The target was a DUF2019 domain-containing protein from an unclassified Rhodoblastus, possibly a single domain of it. Its binding site was mostly helical, with neighbouring loops, and mixed aromatic, aliphatic and charged side chains. The binder was a 118-residue nanobody, numbered sequentially rather than by an antibody scheme. All structures and binding effects described here were computed, not measured.

Target sequence: MVIKWSQLVIPDLVQEFKQSAMTYYSACDDENFRKQKVKVKHTNKIIEALDCFGAEGRLALVPLLDDPDQGIRVVAAAFLLKRFPEQAIAALEEVRKGPTYFPRMDAWSFLDSYAKGKWCR

Starting nanobody: QVQLVESGGGLVQAGGSLRLSCAASGSISSIYKVGWYRQAPGKQRDFLAVIDDEGNTDYADSVKGRFTISRDNAKNTAYLQMNSLKVEDTAVYYCAAGTEDNPFLYYWGQGTQVTVSS

Predicted complex (target, then binder):
């Protein structure tokens, strides 16, 4: 059996990260709880694979803080809070002030969890 | 696994009050946050309120001052107290819960209808 995520290079992992974030929020809108859970697991595995490259892995997500898709911005910011807090906080605050969809609630949750020291990934 | 069931919806006249409940089938102490949303026909789902495991809250501007979220960990239940209801509050109301180890993962209830008549 091939372990797909651990065999991908950084550009491929970033593309999979973007797709996973977009699909996650589409699943939220469709009330597809199974797919939500699957995409959360995929995102976590992609992050683990990126971390195998050391700091270069997480750094590759920084451009996603400016992605036109707010869902991509929120998920990228969540995993950049520890290393790039000023940029990640700014991205989350922007989304939190925006539309009333799931990205707004997630942006609130990550800002709150980070401020309390409960999110440090 | 957490499963959520909303209750307390119904028909109420404008200016009235309702209290919604969100009962969890799993241990609510493992649930980091609980949120309430609503969806009116033909509209997108709107965020209303969220409460974390320490009792900190946040509210959408549209309901701030009228709605209060609370939780009772002993009963595995979260509540949304809705006062000064308006016709515009007519919607299906949903609760959602996230766990401490995965803030992205929301477990959703089936929804409860709230209808505010003028």
């Amino acid at each position: 059996m091939v372990i797909k995520w651990s065999q991908l290079v950084i550009p491929d992992l970033v593309q999979e990260f973007k797709q996973s974030a977009m699909t996650y929020y589409s699943a939220c809108d469709d009330e597809n709880f199974r797919k939500q859970k699957v995409k959360v697991k995929h995102t976590n595995k992609i992050i683990e694979a990126l971390d195998c490259f050391g700091a270069e892995g997480r750094l590759a997500l920084v451009p996603l803080l400016d992605d036109p898709d707010q869902g991509i911005r929120v998920v990228a910011a969540a995993f950049l809070l520890k290393r790039f807090p000023e940029q990640a906080i700014a991205a989350l605050e922007e989304v939190r002030k925006g539309p009333t969809y799931f990205p707004r609630m997630d942006a609130w949750s990550f800002l709150d969890s980070y401020a309390k020291g409960k999110w440090c990934r | 696994q957490v499963q959520l069931v909303e209750s307390g919806g119904g028909l109420v006249q404008a200016g009235g009050s309702l209290r919604l409940s969100c009962a969890a089938s799993g241990s609510i102490s493992s649930i980091y946050k609980v949120g309430w949303y609503r969806q009116a026909p033909g509209k997108q789902r709107d965020f209303l309120a969220v409460i974390d495991d320490e009792g900190n809250t946040d509210y959408a501007d549209s309901v701030k001052g009228r709605f209060t979220i609370s939780r009772d960990n002993a009963k595995n239940t979260a509540y949304l107290q809705m006062n000064s209801l308006k016709v515009e509050d007519t919607a299906v109301y949903y609760c959602a819960a996230g766990t401490e180890d995965n803030p992205f993962l929301y477990y959703w209830g089936q929804g409860t209808q709230v209808t505010v008549s003028s």

Every trial modified the best design so far and was compared with it. Changes always refer to the binder, and target residues are marked as such.

Trial 1 combined V50I and D58N in CDR2 with F104Y in CDR3 and was predicted to be neutral. Originally, V50 and D58 lay against target W108, and F104 sat among target Y24, V40, V75, F79 and F110. The variant could not be placed reliably, so its contacts were unknown. The starting design was retained.

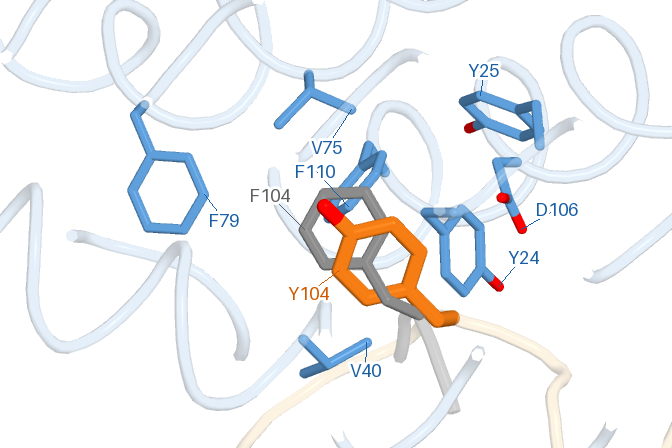
F104Y near target Y24, V40 and F79, with the old side chain gray, the new one orange and target residues blue. Only one of the repeated predictions is pictured each time, with dashes for its possible hydrogen bonds; only those that persist from model to model count as bonds in the text.

In trial 2, I31L, P103L and Y106R were predicted to be strongly beneficial and were carried forward. In CDR3, Y106 had touched target M105 and hydrogen-bonded to target D106. Arginine formed a salt bridge with that aspartate and reached target Y24, Q36 and F102. L103 preserved proline's contacts with target F110 and W119, while position 31 in CDR1 stayed off the interface. The wider reach at 106 may have helped, but no change was tested alone.

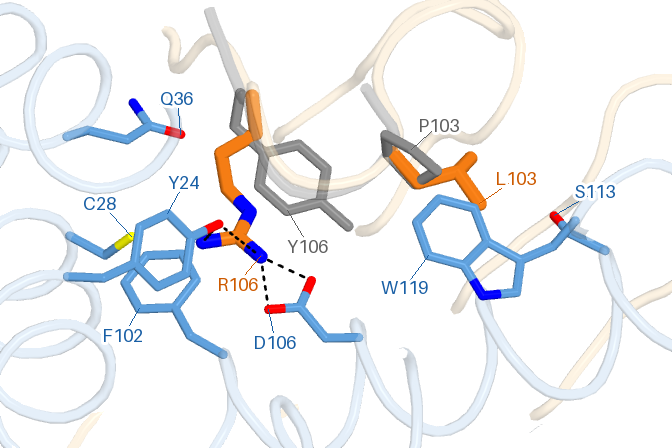
Y106R and P103L with target Y24, Q36, D106 and W119.

K33Y, D52S and T99P, in trial 3, were predicted to be beneficial and were adopted. In CDR1, Y33 gave up lysine's salt bridge to target D112 and rested on target M105 and S109. D52 had paired with target K116 but also lay close to target D112. Serine hydrogen-bonded to the lysine without that like-charge clash, a plausible gain. Position 99 made no stable contact before or after.

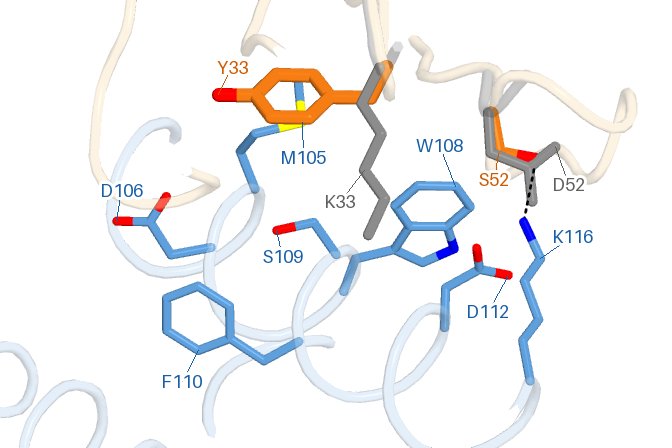
K33Y and D52S with target M105, S109, D112 and K116.

Trial 4 introduced Y33K and G35I, which were predicted to be deleterious and were dropped. The restored lysine hydrogen-bonded to target S113 but lost tyrosine's contact with target M105. I35 met that methionine, which glycine had only grazed, yet neighbouring Y32 lost its hydrogen bond to target K116. Either the missing ring or added bulk at 35 could have been responsible.

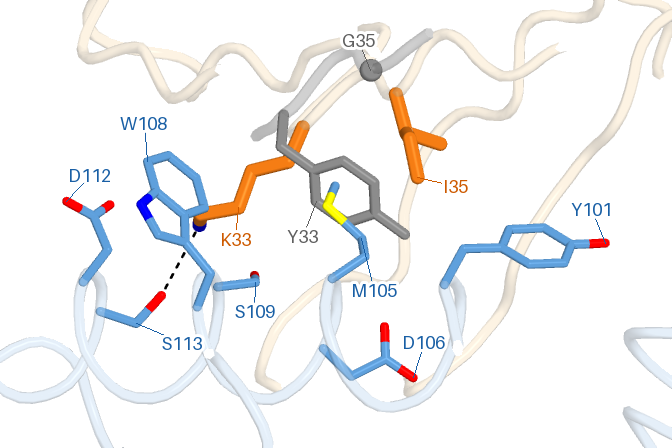
Y33K and G35I with target M105, S109 and S113.

For trial 5, the CDR3 changes L103Y, F104R and R106S, the prediction was deleterious, and they were discarded. Y103 lost leucine's packing against target F110 and W119, arginine at 104 largely left the hydrophobic pocket that phenylalanine had filled, and S106 gave up the salt bridge to target D106. A charged side chain probably suited that pocket poorly, although all three losses were confounded.

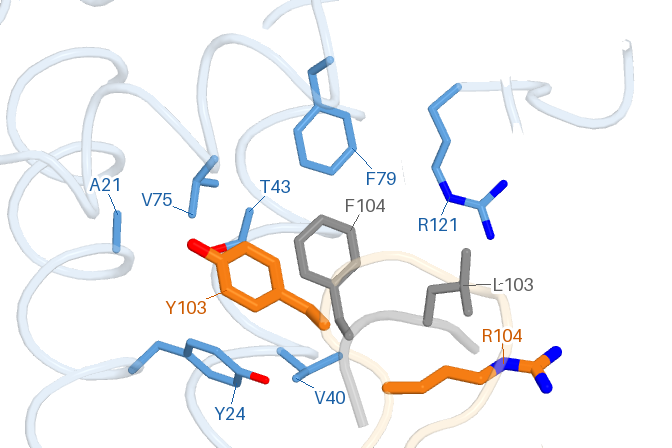
F104R and L103Y with target Y24, V40, V75 and F79.

In trial 6, N56F and D58Y were predicted to be strongly deleterious and were rejected. Both new rings lay against target W108, but the hydrogen bond from N56 to target D112 disappeared, as did the salt bridges from D58 to target R96 and R104. Aromatic bulk seemed a poor match for the charged surroundings of that tryptophan.

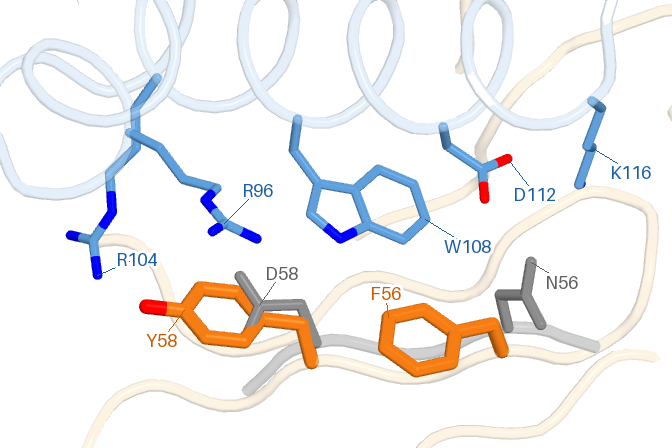
D58Y and N56F with target R96, R104, W108 and D112.

Trial 7 tested D53N, E54F and Y107F, with a neutral predicted effect, and was not kept. The two CDR2 acids lost their salt bridges to target K116 and, for D53, target K118. F54 lay along both lysines instead, perhaps compensating through their aliphatic stems. F107 touched target F33 just as tyrosine had.

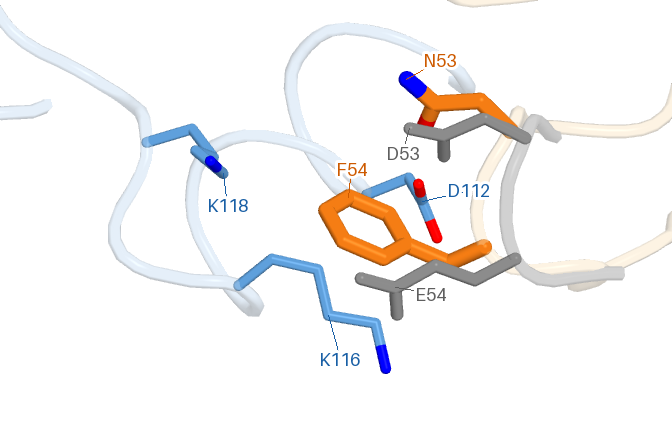
E54F and D53N with target K116 and K118.

D58N, Y59S and Y107G, in trial 8, were predicted to be neutral, leaving the best design so far unchanged. N58 stayed against target W108 without aspartate's salt bridges, S59 lost a marginal contact with target R104, and G107 no longer reached target F33. Neither the charge at 58 nor the ring at 107 appeared essential, though new contacts between binder Y33 and target W108 and D112 may have offset the losses.

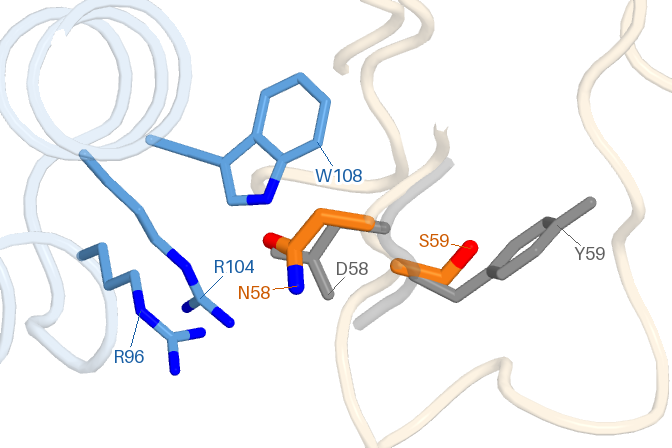
D58N and Y59S with target R96, R104 and W108.

Trial 9 brought together G35E, N56D and R106Y, which were predicted to be strongly deleterious and were set aside. No reliable binding geometry emerged to explain this. From the earlier structure, acids at 35 and 56 might have been ill-suited beside target M105 and D112, respectively, and tyrosine could not reproduce arginine's salt bridge.

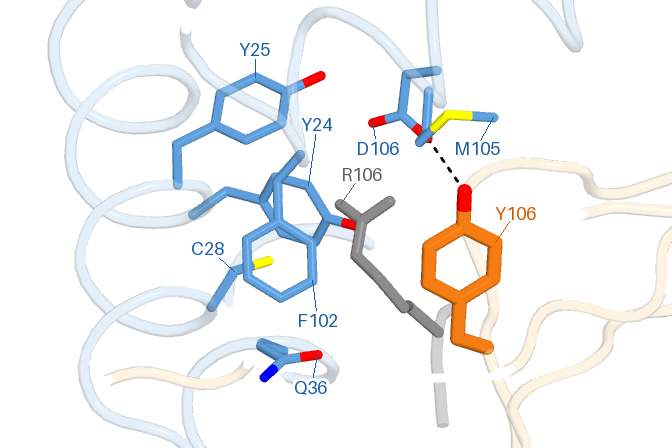
R106Y with target Y24, Q36, F102 and D106.

With Y32Q, A96L and R106I, trial 10 was predicted to be deleterious and was not adopted. Y32 had packed and hydrogen-bonded along target S109, D112, S113 and K116, whereas glutamine only brushed target S113. I106 kept contact with target Q36 and F102 but lost the bonds to target Y24 and D106. L96 shifted from alanine's partner, target Y101, to target F102 and M105, which apparently did not make up for these losses.

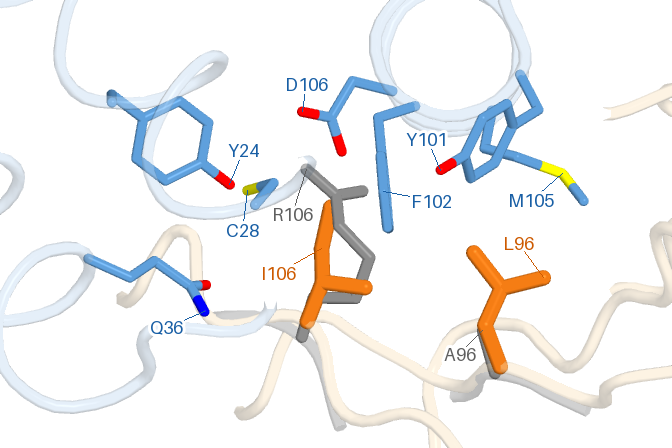
R106I and A96L with target Y101, F102, M105 and D106.

Trial 11 paired G35E with N56K, was predicted to be strongly deleterious, and was discarded. K56 replaced asparagine's hydrogen bond to target D112 with a salt bridge and leaned on target W108. E35 scarcely touched target M105, and framework R45 lost its contacts with target D29. The local contacts did not explain so large a decline, but an unpaired acid at 35 was a possible cause.

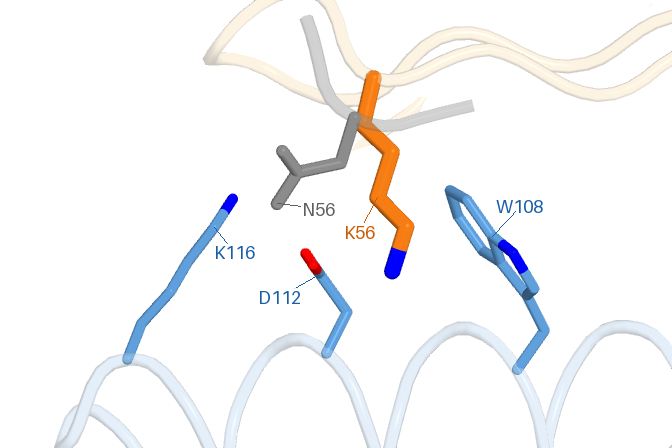
N56K with target W108, D112 and K116.

In trial 12, Y59W, F104S and Y107K were predicted to be deleterious and were dropped. S104 retained the backbone hydrogen bond to target Y24 but none of phenylalanine's packing, and K107 drew away from target F33. W59 gained a backbone hydrogen bond to target R104. Emptying the hydrophobic pocket seemed the likeliest cost.

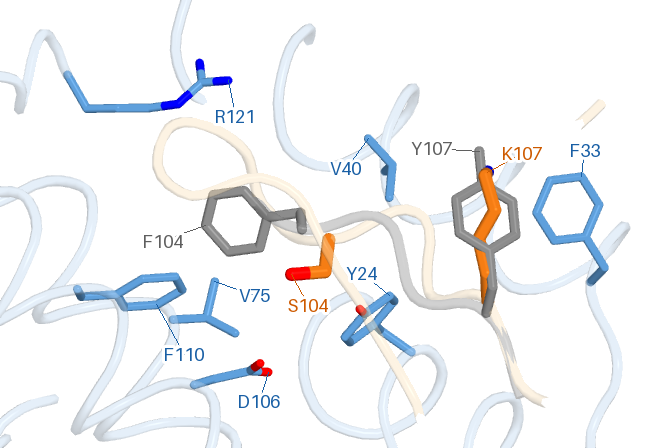
F104S and Y107K with target Y24, F33, V40 and F110.

A neutral effect was predicted for N56G, L103Q and R106Y in trial 13, and they were not retained. G56 lost the hydrogen bond to target D112, and Q103 lost most of leucine's packing. Y106 replaced the salt bridge to target D106 with hydrogen bonds and lay against target F102 and M105. This suggested that position 106 could engage the aspartate without a positive charge.

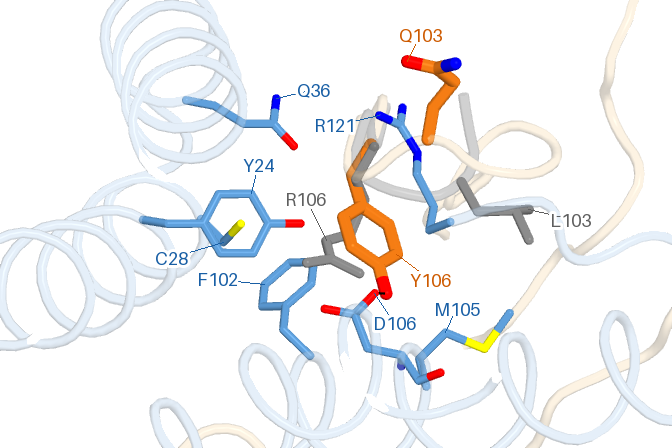
R106Y and L103Q with target F102, M105, D106 and R121.

Trial 14 made Y33L and I51V, which were predicted to be deleterious and were rejected. L33 kept tyrosine's contacts with target M105 and S109 and added target W108, while position 51 remained at the fringe of that tryptophan. Binder Y32 lost its hydrogen bond to target K116, but that had also happened in neutral trial 7, so the contacts offered no clear explanation.

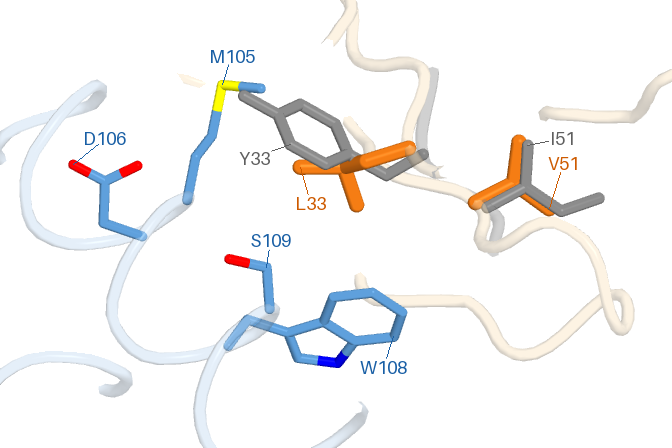
Y33L and I51V with target M105, W108 and S109.

Y33H and L103Q, in trial 15, were predicted to be neutral and were not carried forward. H33 lost contact with target M105 but packed against and hydrogen-bonded to target S109, suggesting that another polar ring could serve here. Q103 again gave up the packing against target F110 and W119 at little apparent cost.

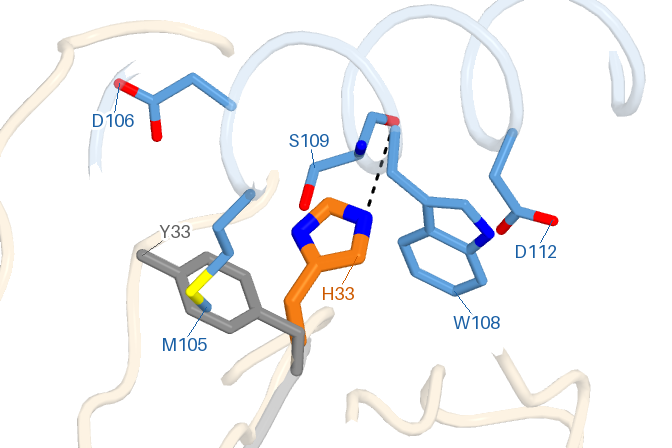
Y33H with target M105, W108 and S109.

In trial 16, E54S and G98L were predicted to be beneficial and gave the new best design so far. S54 exchanged glutamate's salt bridge to target K116 for a hydrogen bond. In CDR3, L98 reached target M105, with which glycine had made no stable contact. Binder Y33 also gained contacts with target W108 and S109, while Y32 shifted toward target K118. Covering the methionine may have helped, though the two changes were not separated.

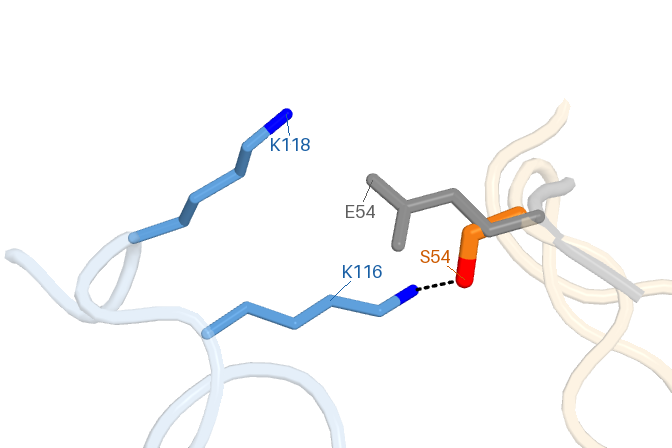
E54S with target K116 and K118.

Trial 17 combined Y33N, N56Q and F104V, was predicted to be strongly deleterious, and was discarded. N33 reduced tyrosine's broad contact with target W108, S109, D112 and S113 to a hydrogen bond with the first serine. Q56 lost the bond to target D112. V104 still touched target Y24, V40 and F110 but not target V75, A78, F79 or R121, consistent with an underfilled pocket.

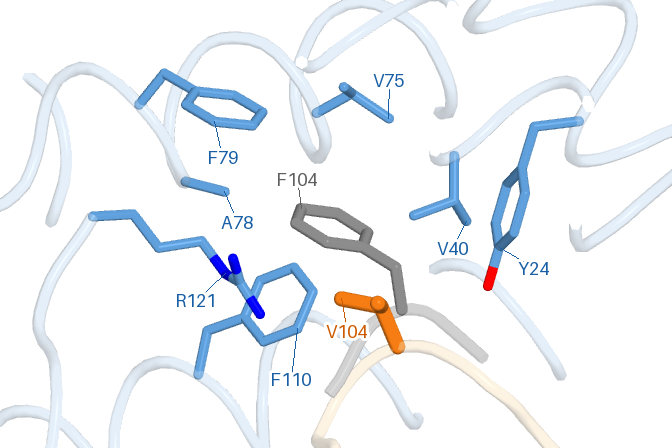
F104V with target V40, V75, A78, F79 and F110.

For S52F, D58F and L98H, in trial 18, the prediction was strongly deleterious, and they were not kept. The variant had no dependable modelled position on the target. Rings at 52 and 58 may have crowded sites where small polar residues had engaged target K116, R96 and R104, and histidine may have suited target M105 less well than leucine.

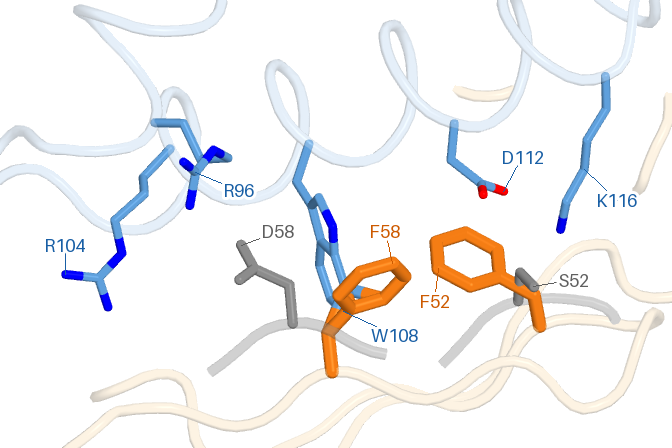
S52F and D58F with target R96, R104, W108 and K116.

The best design overall came from trial 16 and carried I31L, K33Y, D52S, E54S, G98L, T99P, P103L and Y106R. It was predicted to bind far better than the start, with a confidently modelled interface.

Final nanobody: QVQLVESGGGLVQAGGSLRLSCAASGSISSLYYVGWYRQAPGKQRDFLAVISDSGNTDYADSVKGRFTISRDNAKNTAYLQMNSLKVEDTAVYYCAALPEDNLFLRYWGQGTQVTVSS

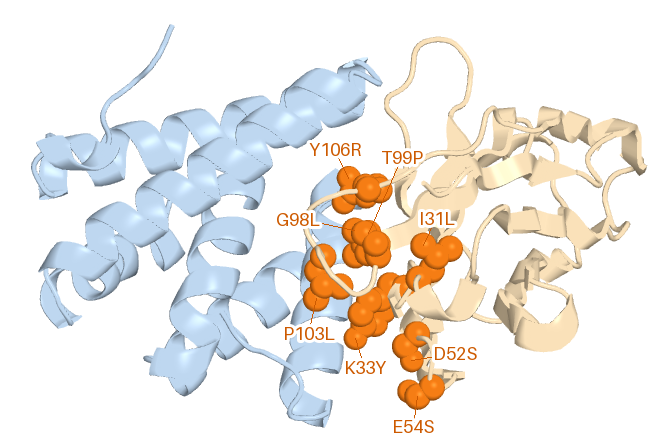
The final complex, with the target pale blue, the binder pale orange and side chains that differ from the start as orange spheres.

Although changes were always tested in groups, the predictions favored a large hydrophobic ring at binder position 104, filling the pocket of target V40, V75, A78, F79 and F110. They favored arginine at 106 to engage target D106, with tyrosine tolerated in one combination, and a polar ring at 33 against target S109. Target M105 was covered by binder Y37, F47, V50 and L98. In CDR2, small polar residues at 52, 54, 56 and 58 suited the charged rim of target R96, R104, D112 and K116, while positions 103 and 107 were more forgiving. The predictions disfavored small or charged residues at 104, replacing glycine at 35 with isoleucine or glutamate, side chains larger than asparagine at 56, and aromatic rings at 58.